# Mutating an antibody against a Pseudomonas DUF6916 protein

The target is a DUF6916 domain-containing protein from Pseudomonas: MTIESLLPLVGSCFVSQTSHGSMPLYLYSVEALDRRGLPEHFAAPLSLIFSGSTQQMMSQDNYLLEHAEIGSLKLFLVPVVAPGTAPRDSAHYYQALLS

The starting antibody Fv, numbered sequentially along each chain, is: VH: EVKLVESGGGLGQPGGSLRLSCATSGFTISEYIMNWARQPPGKALEWLGFIRPGVAGDTTEYSASVKGRFTISRDNSQGILYLQMNTLRAEDSATYYCARQEHAILDYWGQGTSVTVSS VL: DVLMTQTPLSLPVSLGDQASISCRFSQSLSSPILQFVFEWYLQKSGQSPKLLIYKASDRASGVPDRFSGSGSGTDFTLKISRVEAEDLGVYYCFQNLHKTGTFGGGTKLEIK

The two are predicted to dock like this:
Amino acid sequence: MTIESLLPLVGSCFVSQTSHGSMPLYLYSVEALDRRGLPEHFAAPLSLIFSGSTQQMMSQDNYLLEHAEIGSLKLFLVPVVAPGTAPRDSAHYYQALLS
Amino acid sequence: EVKLVESGGGLGQPGGSLRLSCATSGFTISEYIMNWARQPPGKALEWLGFIRPGVAGDTTEYSASVKGRFTISRDNSQGILYLQMNTLRAEDSATYYCARQEHAILDYWGQGTSVTVSS
Amino acid sequence: DVLMTQTPLSLPVSLGDQASISCRFSQSLSSPILQFVFEWYLQKSGQSPKLLIYKASDRASGVPDRFSGSGSGTDFTLKISRVEAEDLGVYYCFQNLHKTGTFGGGTKLEIK
Repeated sequence: MTIESLLPLVGSCFVSQTSHGSMPLYLYSVEALDRRGLPEHFAAPLSLIFSGSTQQMMSQDNYLLEHAEIGSLKLFLVPVVAPGTAPRDSAHYYQALLS
Repeated sequence: EVKLVESGGGLGQPGGSLRLSCATSGFTISEYIMNWARQPPGKALEWLGFIRPGVAGDTTEYSASVKGRFTISRDNSQGILYLQMNTLRAEDSATYYCARQEHAILDYWGQGTSVTVSS
Repeated sequence: DVLMTQTPLSLPVSLGDQASISCRFSQSLSSPILQFVFEWYLQKSGQSPKLLIYKASDRASGVPDRFSGSGSGTDFTLKISRVEAEDLGVYYCFQNLHKTGTFGGGTKLEIK
């Protein structure tokens, strides 16, 4: 997964598969992180931020996500505070890191 | 207090150009996906395209009916969304709407601006 | 070639009738995700569209419970249990599964 392949998916729906049902998440942002301490030939880690319903909170865990264009993806999601660029009080936010 | 107001409609010539504006207030336009849609007189709504938030680089997507002829852009500092309409055709005659998107829904719409392209 | 079909195009009713509107998609849009990006909108005469139902079945704020949405896969339905005068107008289904959106052809709910 590269940042070039993920940026066009911003705004699209990923559905998390849980034992309690399917829960939609919307890709909010994709950002390449600082590579300090990594060898130069390694790709920079990617930060994906997802937004989801304020009616439900997803705990920190591994989730199987489905997407109409890229298929199945396993991500470790961590609840995070809303980004400073996000609409106020409109969603819960989650981060995944890809390396 | 979220408000969207379209302007710039009017009479166009086939092969000509028009630019529509959507003035927004009550929210930060760069934080949202913003959409354009149109409705020919007496006909169905047609989605035209959207522009992604600033965090996604303001990238755009278009319906096949207007791709290559229409361009969506945004002035984030003034809170204005634009639709540049080139190579106008008679079938572009419609009321044009802008709409804000949150997740998958179009939650706020403007009142529309009318475009007539002479046949 | 047709990606989605909304039926009927015109639905004449008497006040108090039950109404049912259908939106069906081609198999090329078949996805377990489609229901989560599927909405119903109502456009009253002279007005802009307004959201009624999102995620196929969730009512938007202020929408009366006589409106219900259902469906999954490629077949979705909006039902109105008892039509009131404020419900008249044109109903549109909408999807944004891939990078582009599509409205249905519309259903005009009108008095017989």

All structures and binding changes here are a model's predictions, not measurements.

## Heavy A104E, light S31P and H98K

Heavy Ala104 rests on target Tyr26, while light His98 contacts target Ala68 and light Ser31 grazes it. What do heavy A104E and light S31P and H98K do?

Computed binding goes down sharply. Heavy Glu104 hydrogen-bonds to Tyr26, light Lys98 reaches target Glu69, and light Pro31 makes no lasting contact. Burying a charge or stiffening a loop may outweigh the gains.

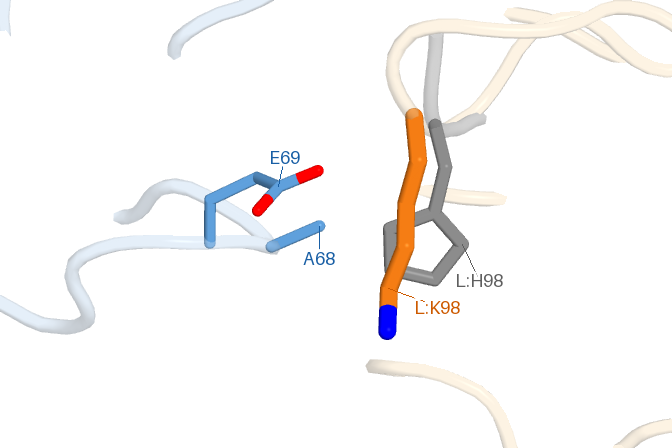
Light H98K near target Ala68 and Glu69, with the old side chain gray, the new one orange and target residues blue. Dashes in these pictures mark polar contacts in a single prediction; the description keeps to bonds found in a majority of the models.

## Heavy V55K and A56E

Heavy Val55 lies against target Ser29 and Thr85, and heavy Ala56 against target Val10. How do the charged replacements V55K and A56E fare?

The variant ranks far worse and cannot be placed reliably on the target. Long, charged side chains probably fit poorly where small nonpolar ones sit.

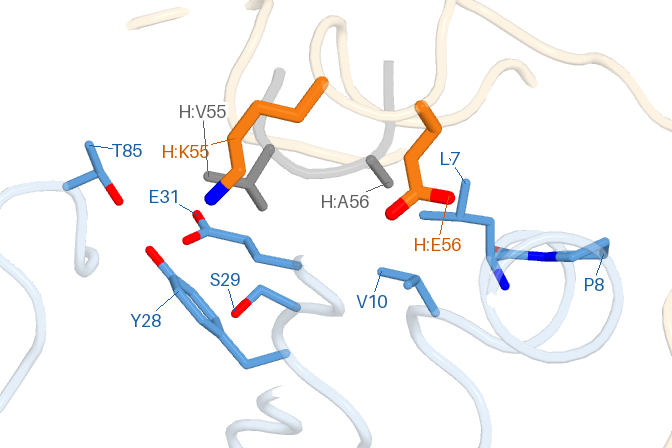
Heavy V55K and A56E near target Val10, Tyr28, Ser29 and Thr85.

## Light Q35S and F36L

Light Gln35 has no stable contact, but light Phe36 covers target Val15, Ser22 and Pro24, and its backbone hydrogen-bonds to target Tyr26. What follows from Q35S and F36L?

Computed binding drops steeply, leaving the pose uncertain. Losing the broad aromatic ring is the likelier cause.

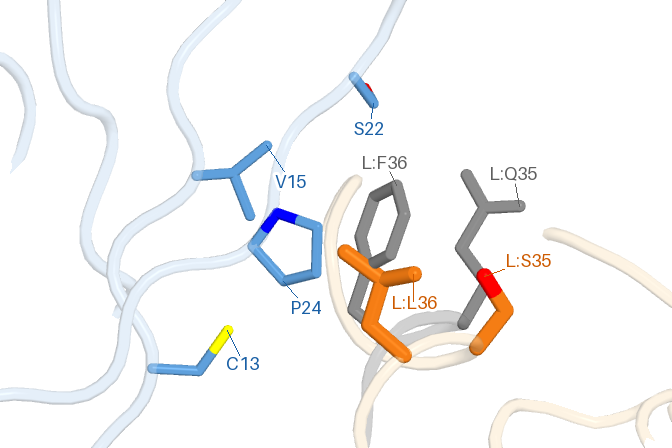
Light Q35S and F36L near target Val15, Ser22 and Pro24.

## Heavy A56G and light K99R

Heavy Ala56 touches target Val10, and light Lys99 only brushes target Pro8 and Glu69. Do heavy A56G and light K99R make a difference?

This variant ranks better and becomes the working design. Light Arg99 forms a salt bridge with Glu69, while heavy Gly56 just skims target Leu7 and Val10. Arginine's longer reach and broad charged tip may explain the gain, though neither mutation is tested alone.

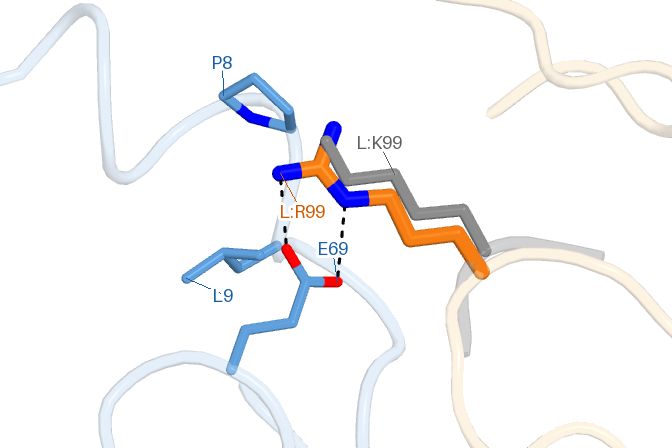
Light K99R near target Pro8, Leu9 and Glu69.

## Light I33T and R99G

Light Ile33 nestles among target Cys13, Val15, Glu66, His67 and Ala68, and light Arg99 pairs with target Glu69. Where do I33T and R99G leave the ranking?

The variant ranks worse. Light Thr33 keeps only Cys13 and Val15, and the salt bridge disappears. Light His98 gains a hydrogen bond to Glu69, apparently too little to compensate.

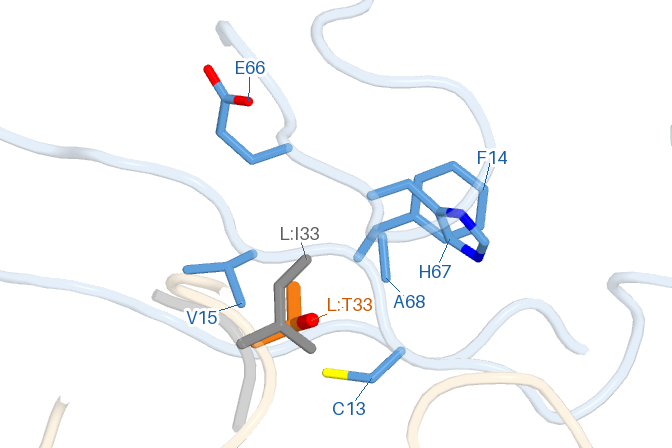
Light I33T near target Cys13, Val15, Glu66, His67 and Ala68.

## Light F36L and R99S

With light Phe36 on target Val15, Ser22 and Pro24, and light Arg99 on target Glu69, what comes of F36L and R99S?

Computed binding goes far down. Light Leu36 touches target Cys13 and Val15 but lacks the backbone bond to target Tyr26, and light Ser99 misses Glu69. Both losses probably matter.

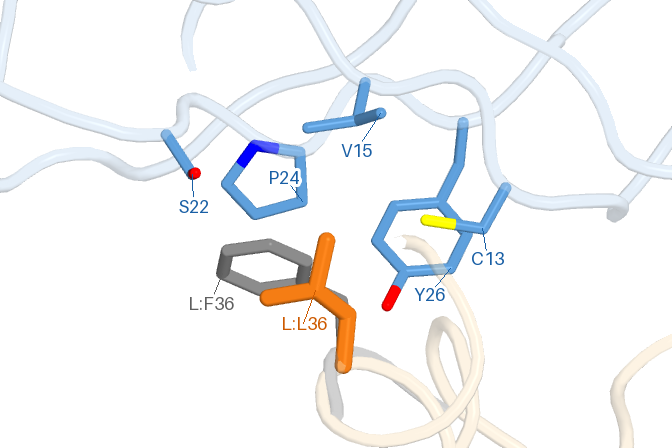
Light F36L near target Cys13, Val15, Ser22, Pro24 and Tyr26.

## Heavy V55T and E102F, light Q35K

Heavy Val55 now contacts target Tyr28 and Ser29, heavy Glu102 grazes target Ser90, and light Gln35 has no regular partner. What happens with heavy V55T and E102F plus light Q35K?

Computed binding goes up, and all three enter the working design. Heavy Thr55, shaped like valine, adds a hydrogen bond to the Tyr28 backbone. Heavy Phe102 lies on target Pro87 and Asp89, and Asp89 gains a hydrogen bond from heavy Tyr32 and a salt bridge with heavy Arg100. Light Lys35 stays unengaged. Trading an acid for a ring plausibly lets this target loop settle against the antibody.

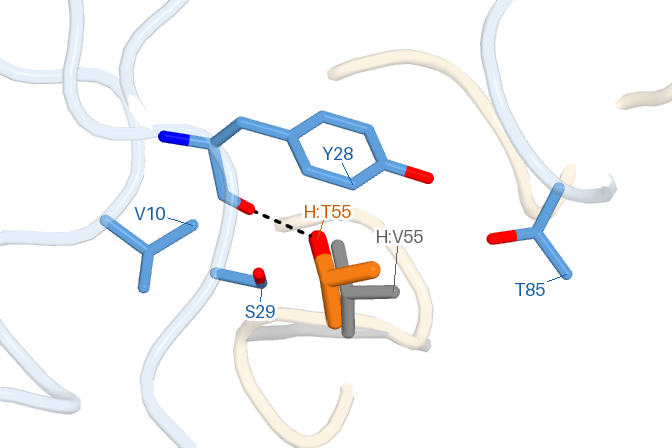
Heavy V55T near target Val10, Tyr28, Ser29 and Thr85.

## Heavy D107Y, light L97R and R99G

Heavy Asp107 sits near the similarly charged target Asp89, light Leu97 contacts target Ala68, and light Arg99 pairs with target Glu69. How do heavy D107Y and light L97R and R99G balance out?

The result ranks far worse. The pose shifts, light Arg97 hardly reaches Ala68, and the other two new residues make no lasting contact. Any relief from repulsion seems outweighed by the weakened light-chain contacts.

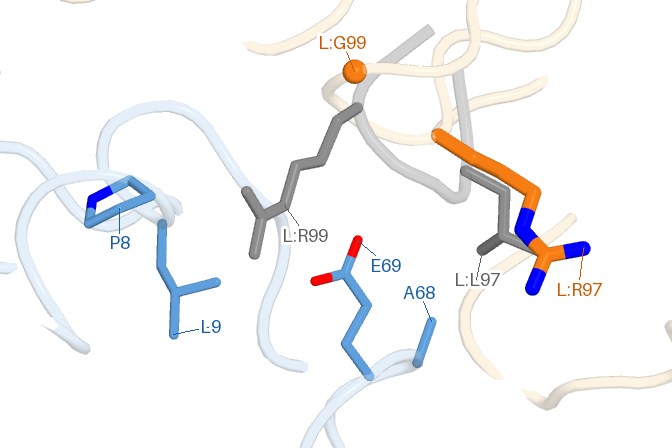
Light L97R and R99G near target Ala68 and Glu69.

## Heavy Y32S, T55I and F102W

Heavy Tyr32 and Phe102 both engage target Pro87 and Asp89, while heavy Thr55 bonds to the target Tyr28 backbone. What is the effect of Y32S, T55I and F102W?

Computed binding goes down. Heavy Ser32 loses contact, heavy Ile55 packs without the hydrogen bond, and heavy Trp102 meets target Pro87 and Ala91. The heavy Arg100 salt bridge also goes, so lost polar bonds are a likely cause.

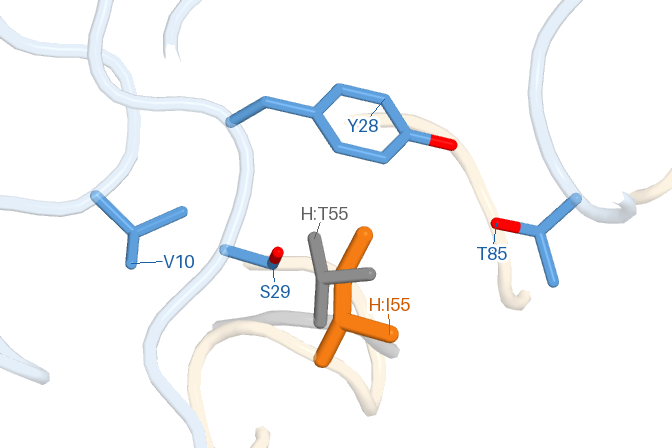
Heavy T55I near target Tyr28 and Ser29.

## Heavy R52L, light I33T and V37G

Heavy Arg52 hydrogen-bonds to the backbone of target Pro8 and Val10, and light Ile33 and Val37 share the patch around target Cys13. How does the design respond to heavy R52L with light I33T and V37G?

It ranks far worse, with no dependable pose. Leucine's side chain cannot donate hydrogen bonds, and both light mutations remove nonpolar surface, so several anchors may fail together.

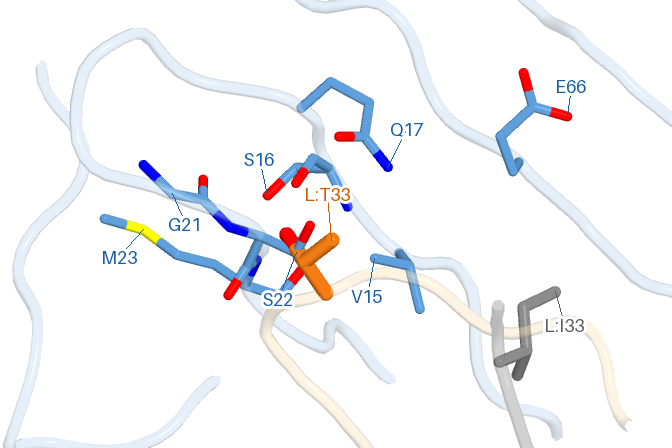
Light I33T, with the variant overlaid on the working design's pose, near target Val15, Ser22 and Glu66.

## Heavy I33W and G56S

Heavy Ile33 only skims target Gly11, as heavy Gly56 does target Leu7 and Val10. What does the added bulk of I33W and G56S bring?

Computed binding falls a long way. Heavy Trp33 does pack against Val10 and Gly11, and heavy Ser56 remains marginal, but heavy Tyr32 and Thr55 lose their hydrogen bonds. The large ring may push its neighbors out of position.

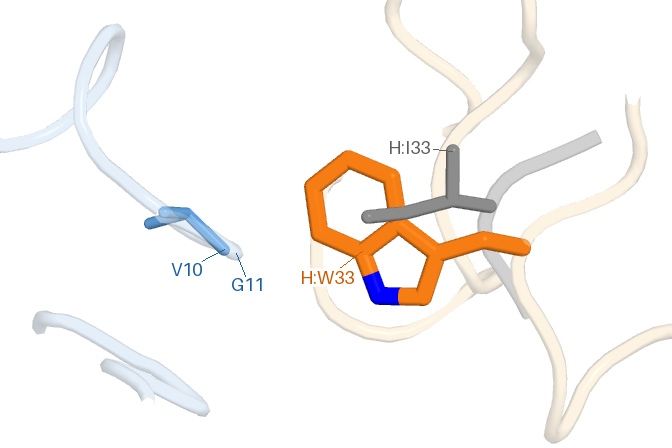
Heavy I33W near target Val10 and Gly11.

## Heavy F102M and A104Y, light F36I

Heavy Phe102 rests on target Pro87 and Asp89, heavy Ala104 on target Tyr26, and light Phe36 on target Val15, Ser22 and Pro24. What if heavy F102M and A104Y and light F36I redistribute the rings?

This combination ranks far worse. Heavy Tyr104 gains target Ser12 and Cys13, hydrogen-bonding to the latter's backbone, but heavy Met102 disengages and light Ile36 touches only Cys13. One new ring apparently cannot replace two established ones.

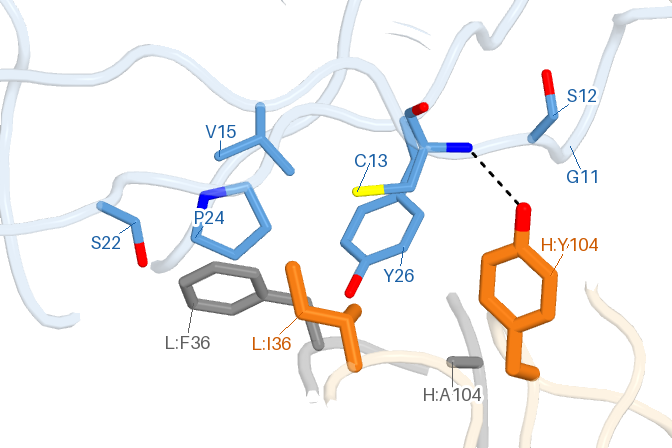
Light F36I and heavy A104Y near target Cys13, Val15, Pro24 and Tyr26.

## Heavy Y32E and R100P, light L97A

Heavy Tyr32 and Arg100 both bond to target Asp89, and light Leu97 touches target Ala68. Which way do heavy Y32E and R100P and light L97A move computed binding?

It goes down. Heavy Glu32 finds a hydrogen bond to target Tyr28, while heavy Pro100 and light Ala97 hold nothing. Giving up both Asp89 bonds probably contributes.

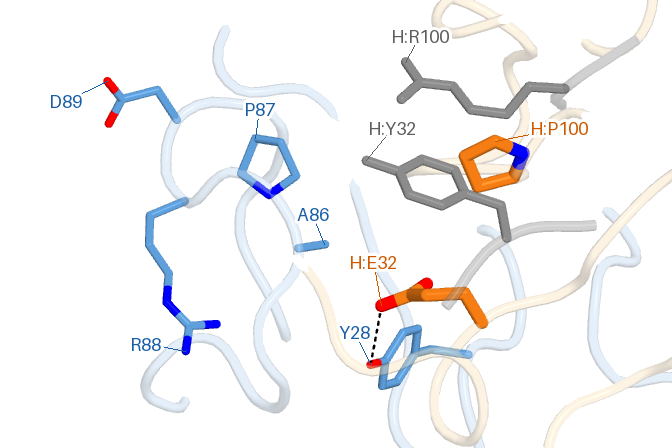
Heavy Y32E and R100P near target Tyr28, Pro87 and Asp89.

## Heavy F102E and light R99K

Heavy Phe102 contacts target Pro87 and Asp89, and light Arg99 bridges to target Glu69. What happens when heavy F102E and light R99K restore the starting residues?

The variant ranks worse. Heavy Glu102 has no stable contact, both Asp89 bonds vanish, and light Lys99 merely brushes Glu69. This suggests that at least one of the replaced residues contributes to the earlier gains.

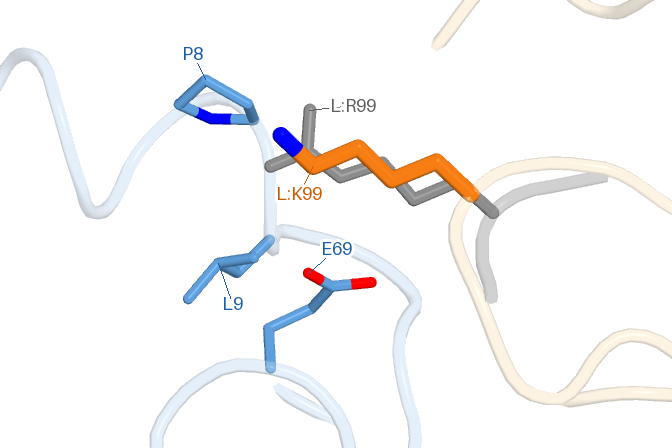
Light R99K near target Pro8, Leu9 and Glu69.

## Heavy F102E and A104P, light R99K

Heavy Ala104 sits against target Tyr26. How does heavy A104P fare alongside the same two reversions, heavy F102E and light R99K?

Computed binding again goes down relative to the working design. Heavy Pro104 keeps Tyr26, and light Lys99 touches target Glu69 without a salt bridge. The bonds to target Asp89 are again missing, which likely matters.

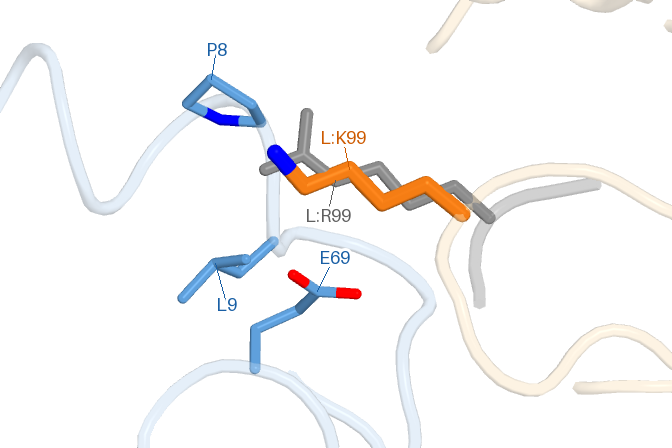
Light R99K beside target Pro8, Leu9 and Glu69.

## Heavy T55D, light L97F and H98F

Heavy Thr55 bonds to the target Tyr28 backbone, and light Leu97 and His98 touch target Ala68. What do heavy T55D and light L97F and H98F produce?

The variant ranks far worse. Light Phe98 spreads over target Leu9, Ser12, His67 and Glu69, but light Phe97 only grazes Ala68 and heavy Asp55 keeps just target Ser29. Bonds to target Tyr28 and Asp89 are lost, probably costing more than the new packing returns.

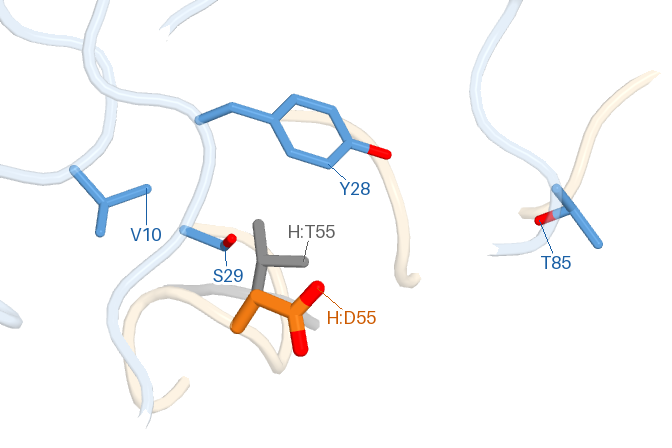
Heavy T55D near target Tyr28 and Ser29.

## What this target wants from a binder

The best design carries heavy V55T, A56G and E102F with light Q35K and K99R, and ranks better than the start: VH: EVKLVESGGGLGQPGGSLRLSCATSGFTISEYIMNWARQPPGKALEWLGFIRPGTGGDTTEYSASVKGRFTISRDNSQGILYLQMNTLRAEDSATYYCARQFHAILDYWGQGTSVTVSS VL: DVLMTQTPLSLPVSLGDQASISCRFSQSLSSPILKFVFEWYLQKSGQSPKLLIYKASDRASGVPDRFSGSGSGTDFTLKISRVEAEDLGVYYCFQNLHRTGTFGGGTKLEIK

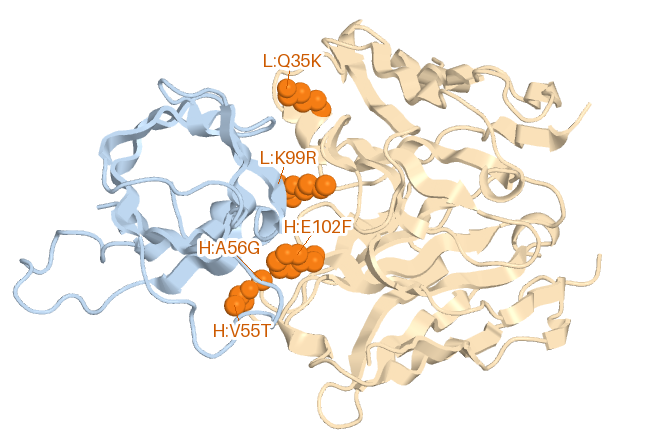
The final complex, with the target pale blue, the binder pale orange and side chains that differ from the start as orange spheres.

On the light chain, the predictions favor nonpolar Ile33 and aromatic Phe36 over the patch around target Val15, with Leu97 and His98 on target Ala68. Light position 99 appears best as arginine, the only residue tried there that forms a salt bridge with target Glu69.

On the heavy chain, they favor hydrogen-bond donors facing the target backbone, namely Arg52 and Thr55, and small residues at 56 and 104. Heavy Phe102, Tyr32 and Arg100 together hold the target loop bearing Pro87 and Asp89. Heavy His103 contacts target Tyr26, Ser51 and Gly52 but is never varied.

The predictions argue against aliphatic replacements for light Phe36, charges at heavy 55, an acid at heavy 102, and extra bulk that gains contacts at the expense of existing polar bonds. Because every variant combines mutations, each single-position preference remains an inference.